User: The target is ribose-5-phosphate isomerase B from Coprococcus.

Target sequence: MKIARGILICGTGIGVSIAANKVPGAYAALVNNVYQAQRAQLSNNANIITLGAQVTGIELAKCLVKEYLSVTFDPESRSMPKVARITEYEKEGK

Starting minibinder: SPDIRRLRRELKKLNLSDRILEMIISIASYFVDRGLSVDVTAVQDDDGNIAGWFRIEERDKKDPLLIPNAKEVRVRLQ

Advisor: Every structure and binding outcome here is predicted rather than measured.

User: What does proline in place of the binder's Lys61 do?

Advisor: Predicted binding is about the same. Neither residue makes steady contact with the target from this loop position, and the starting design remains the parent sequence.

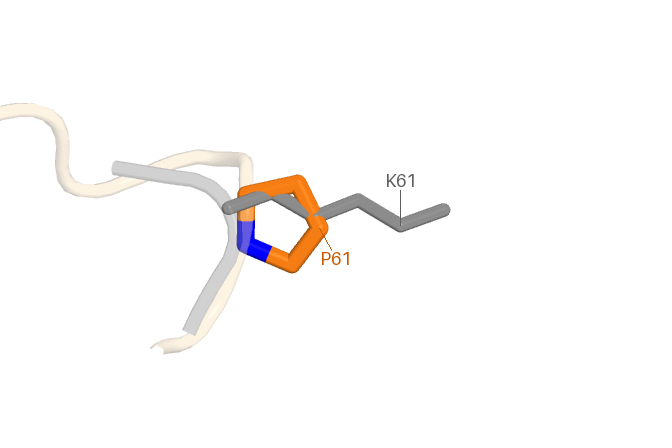
Proline in place of Lys61, with the old side chain gray and the new one orange; target residues, blue in close-ups, are too distant to appear. Throughout, dashed lines are the polar contacts of just the one model drawn; the discussion ignores those that don't recur across predictions.

User: And leucine in place of Gly52, in the second strand?

Advisor: This candidate is predicted to bind far more weakly. Gly52 forms a backbone hydrogen bond with target Ile9, whereas with leucine the binder cannot be placed reliably. The side chain may be too long to fit beside the paired strands.

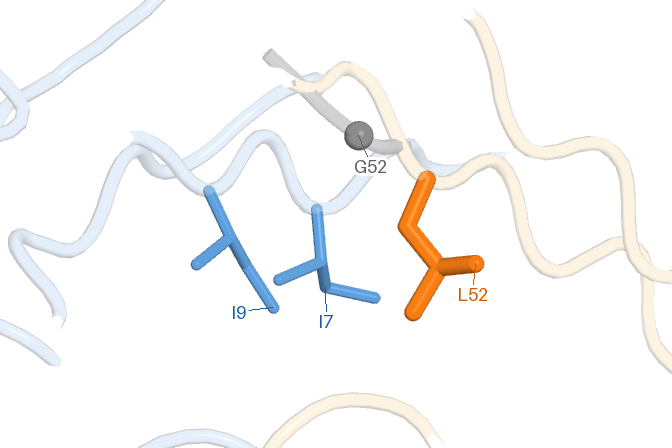
Leucine in place of Gly52, with target Ile7 and Ile9.

User: What about valine in place of Gly52?

Advisor: It is predicted to bind more tightly, so Val52 enters the parent sequence. The bond to target Ile9 persists, and binder Arg19 gains hydrogen bonds to the backbone of target Ala53 and Thr56. Shorter than leucine and beta-branched, valine plausibly favors the strand without crowding it.

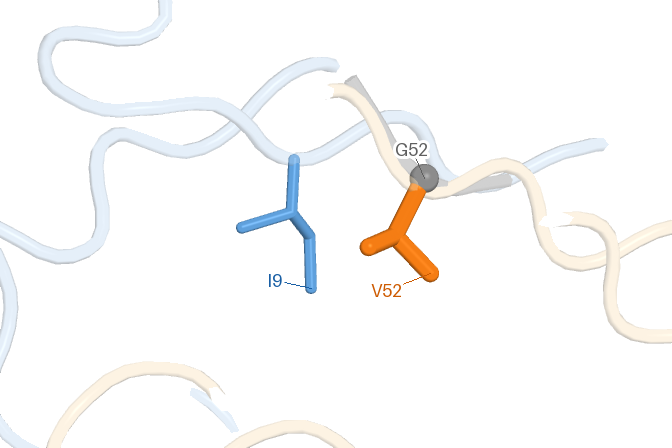
Valine in place of Gly52, with target Ile9.

User: How does tyrosine in place of Ser26, in the second helix, fare?

Advisor: Much weaker binding is predicted. Serine rests against target Lys62, and tyrosine leaves no dependable model of the complex, perhaps because the ring lacks room.

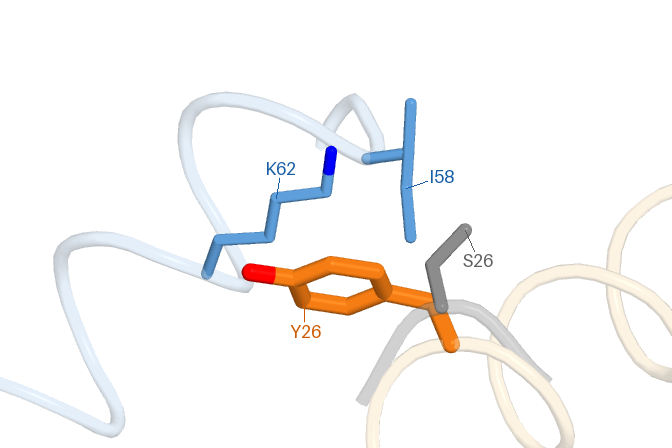
Tyrosine in place of Ser26, with target Ile58 and Lys62.

User: And phenylalanine in place of Ala51, in the second strand?

Advisor: The binder is expected to bind far more weakly. Alanine only grazes target Ile9, Cys10 and Val16, but that need not mean spare space. No convincing arrangement emerges with phenylalanine, suggesting it is too bulky.

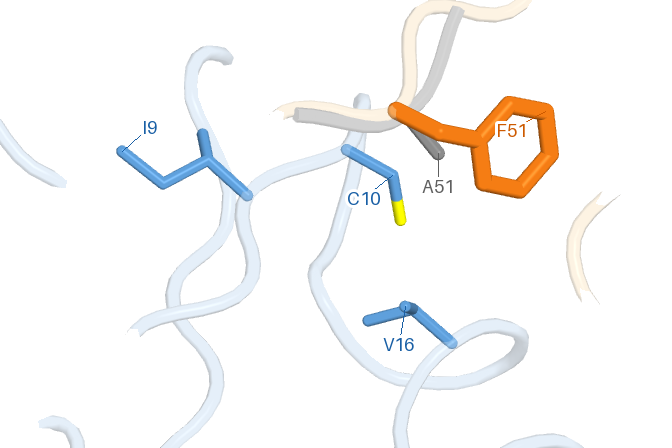
Phenylalanine in place of Ala51, with target Ile9, Cys10 and Val16.

User: What happens with leucine in place of Tyr30, in the second helix?

Advisor: This candidate is predicted to bind more tightly and becomes the parent sequence. Tyrosine lies against target Lys66, while leucine also reaches Lys62 and Val65. It probably fits the nonpolar parts of that helix better, although binder Ile20 loses target Ala53 and binder Phe54 loses target Ile9.

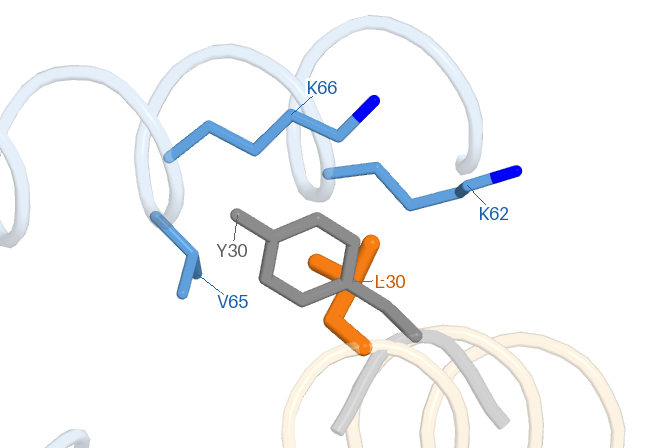
Leucine in place of Tyr30, with target Lys62, Val65 and Lys66.

User: What about methionine in place of Arg19, together with histidine in place of Arg55?

Advisor: With both, the design is predicted to bind more weakly. In the helix, methionine touches target Ala53 and Gln54 but gives up arginine's hydrogen bonds to the target backbone. Strand position 55 skims target Arg5 either way, and binder Phe54 regains target Ile9. The lost bonds could explain the decline, but neither mutation is tested alone.

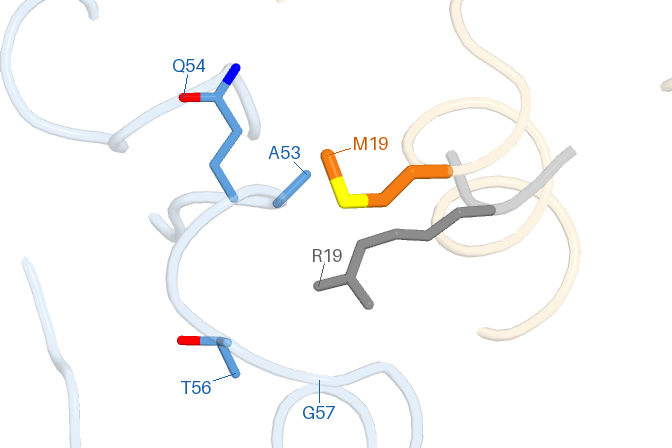
Methionine in place of Arg19, with target Ala53, Gln54 and Thr56.

User: And tryptophan in place of Pro64, in a loop?

Advisor: Modelled binding hardly changes, so proline stays. Proline contacts target Ala20, and tryptophan adds target Leu8, Val23 and Ile48. Meanwhile, binder Glu57 loses target Lys2 and binder Lys62 loses target Val23, possibly cancelling the gain.

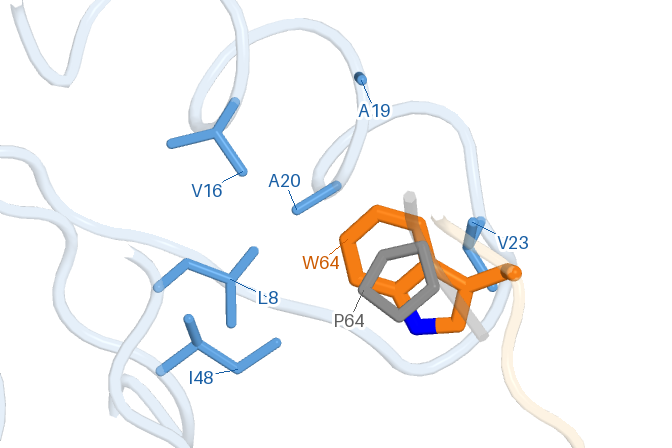
Tryptophan in place of Pro64, with target Leu8, Ala20, Val23 and Ile48.

User: What does valine in place of Phe31, in the second helix, do?

Advisor: Tighter binding is predicted, and Val31 is kept. Phenylalanine presses on target Leu69, which valine only brushes. However, binder Arg34, Phe54 and Ile56 gain contacts with target Leu69, Ile9 and Ile7, respectively, while binder Leu30 loses target Val65. The smaller residue may let its neighbors settle closer.

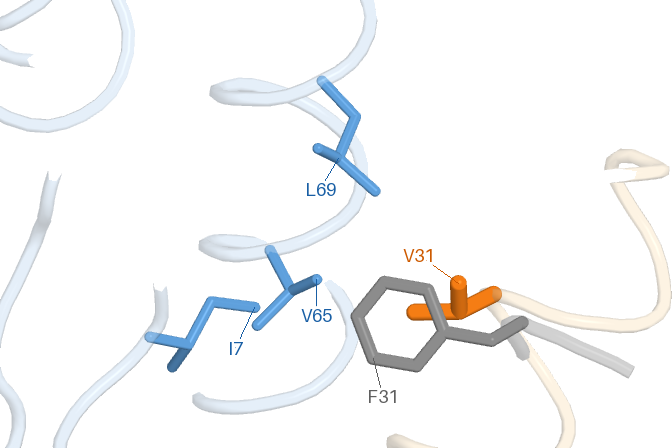
Valine in place of Phe31, with target Ile7, Val65 and Leu69.

User: How about phenylalanine in place of Ile50, with valine in place of Asp63?

Advisor: The candidate is predicted to bind more tightly, and both mutations carry forward. In the strand, isoleucine meets target Cys10, while phenylalanine also covers Ile9 and Ala53. In the loop, valine reaches target Ala20, where aspartate has no lasting contact. Either added hydrophobic contact could contribute.

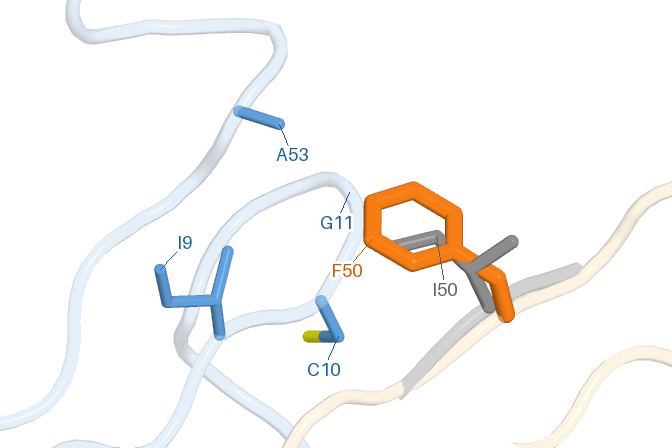
Phenylalanine in place of Ile50, with target Ile9, Cys10 and Ala53.

User: And leucine in place of Ile56, just past the strand?

Advisor: That is predicted to bind more weakly, so isoleucine stays. Both residues hydrogen-bond to the backbone of target Arg5 and touch target Leu69, but leucine's packing shifts from target Ile7 to Arg5. Losing that hydrophobic partner may outweigh a new contact between binder Glu57 and target Ala4.

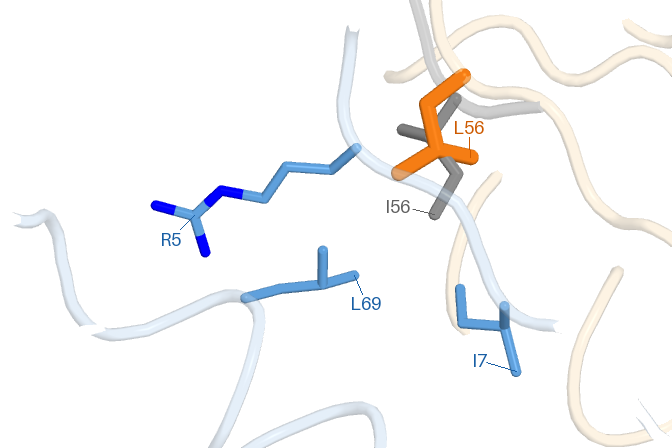
Leucine in place of Ile56, with target Arg5, Ile7 and Leu69.

User: What about arginine in place of Trp53, in the second strand?

Advisor: The prediction is essentially unchanged, and the parent sequence stands. Both side chains lie against target Leu8, with arginine's carbon chain presumably standing in for the ring. Binder Lys61 also picks up target Gly25.

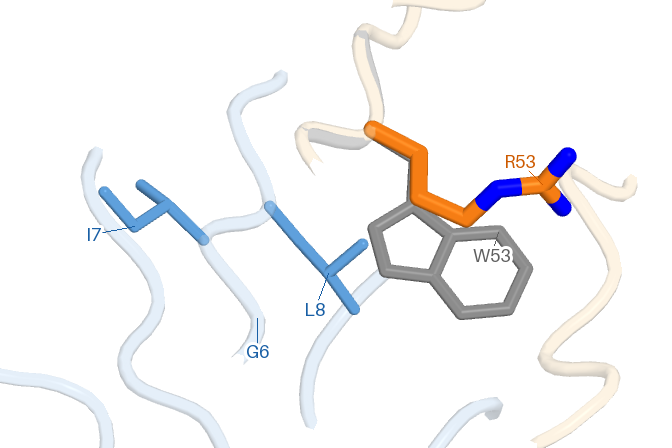
Arginine in place of Trp53, with target Gly6, Ile7 and Leu8.

User: And leucine in place of Met23, with valine in place of Ala51?

Advisor: Binding is expected to be similar, and neither is kept. Helix position 23 retains target Ala53 and Ile58 and trades Ala61 for Ile9, while Val51 firms up alanine's light contact with target Val16. Binder Arg19 loses its bond to target Thr56, so gains and losses may balance.

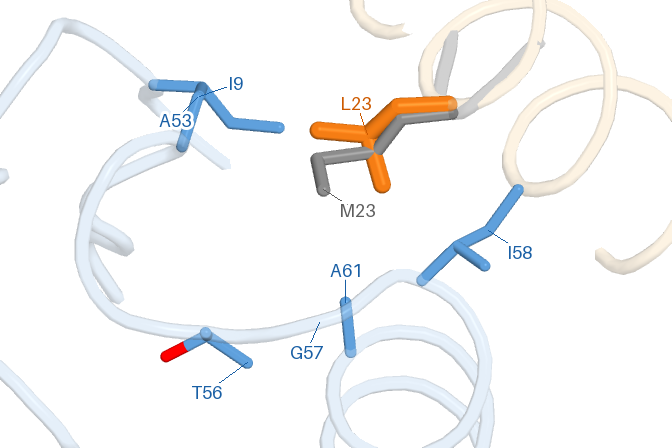
Leucine in place of Met23, with target Ile9, Ala53, Ile58 and Ala61.

User: What does isoleucine in place of Met23 do?

Advisor: Predicted binding stays level, and methionine remains. Isoleucine keeps target Ile58 but not Ala53 or Ala61, and binder Phe50 also loses target Ala53. The contacts do not explain why this costs so little.

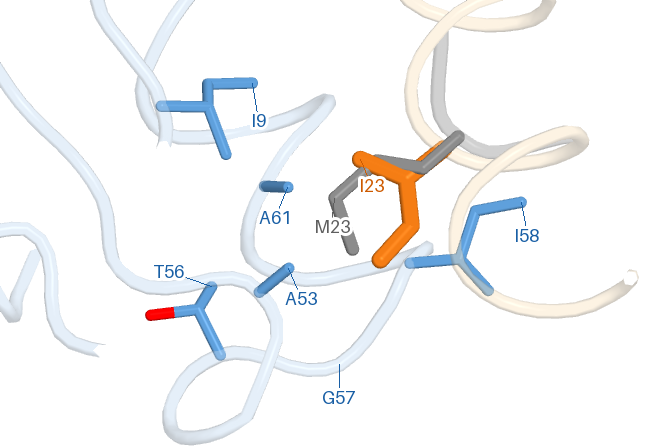
Isoleucine in place of Met23, with target Ala53, Ile58 and Ala61.

User: What about combining arginine in place of Trp53, valine in place of Asp60 and proline in place of Lys61?

Advisor: This candidate is predicted to bind more tightly and becomes the parent sequence. Arg53 keeps the contact with target Leu8. In the loop, Val60 meets target Ala4 and Arg5, where aspartate has no steady partner, and Pro61 rests on target Ala26, whereas lysine only skims target Gly25 and Asn47.

Binder Glu57 and Arg59 gain target Ala4, and binder Val63 gains target Leu8, while binder Ile56 and Leu66 lose target Ile7 and Ala19, respectively. Arg53 and Pro61 each change little alone in earlier candidates, so the benefit may come from Val60 or from the combination.

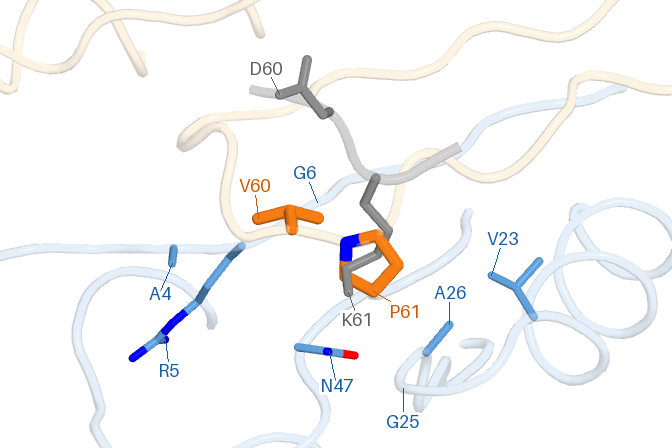
Proline in place of Lys61 and valine in place of Asp60, with target Ala4, Arg5 and Ala26.

User: And valine in place of Arg19, with tryptophan in place of Glu22, both in the second helix?

Advisor: Computed binding is about the same, so neither is adopted. Valine forfeits the hydrogen bonds to target Ala53 and Thr56, and tryptophan, like glutamate, scarcely reaches target Ile58. Why the loss is tolerated is unclear from the contacts.

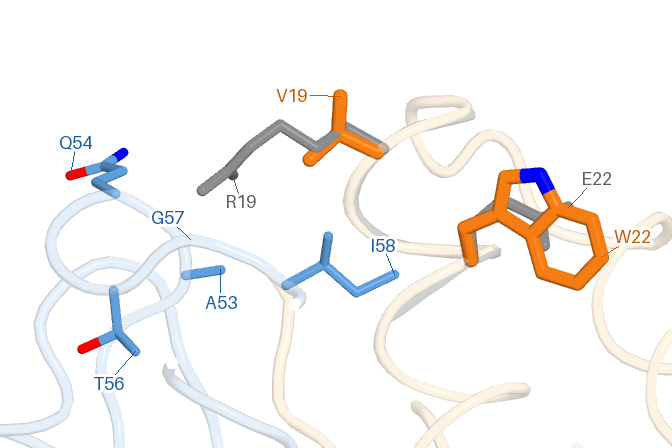
Valine in place of Arg19 and tryptophan in place of Glu22, with target Ala53, Thr56 and Ile58.

User: Which design is best overall?

Advisor: The one carrying Leu30, Val31, Phe50, Val52, Arg53, Val60, Pro61 and Val63. It is predicted to bind far more tightly than the start, with a confidently modelled interface.

Final sequence: SPDIRRLRRELKKLNLSDRILEMIISIASLVVDRGLSVDVTAVQDDDGNFAVRFRIEERVPKVPLLIPNAKEVRVRLQ

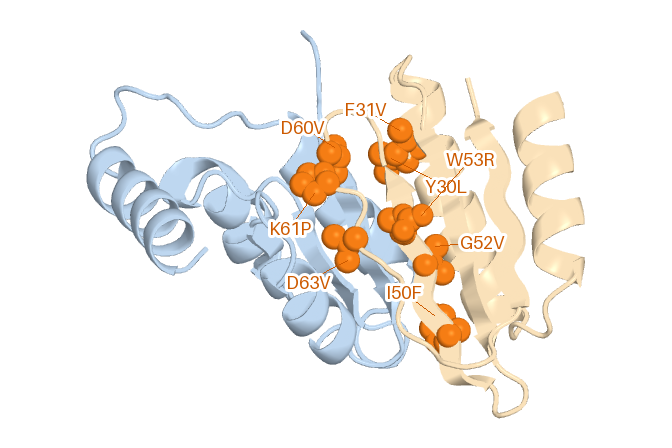
The whole final complex, with the target pale blue, the binder pale orange and side chains that differ from the start as orange spheres.

User: What does this target want from a binder?

Advisor: The predictions favor strand pairing surrounded by hydrophobic packing. Binder Val52, Phe54 and Ile56 form backbone hydrogen bonds with target Ile9, Ile7 and Arg5, and beta-branched residues outperform leucine at both 52 and 56. Binder Phe50 covers target Ile9, Cys10 and Ala53, while position 53 accepts tryptophan or arginine. Candidates bringing nonpolar residues to loop positions 60, 61 and 63 also fare better, though only as combinations of mutations.

Along the binder's helix, the predictions favor leucine at 30 and valine at 31 over the original aromatics, with Ile27 against target Val65 and a medium-sized hydrophobic residue at 23. Binder Arg19 and Arg34 hydrogen-bond to the target backbone, although Arg19 appears replaceable in one combination. Above all, the predictions argue against too much bulk where small residues sit near the target: tyrosine at 26, phenylalanine at 51 and leucine at 52.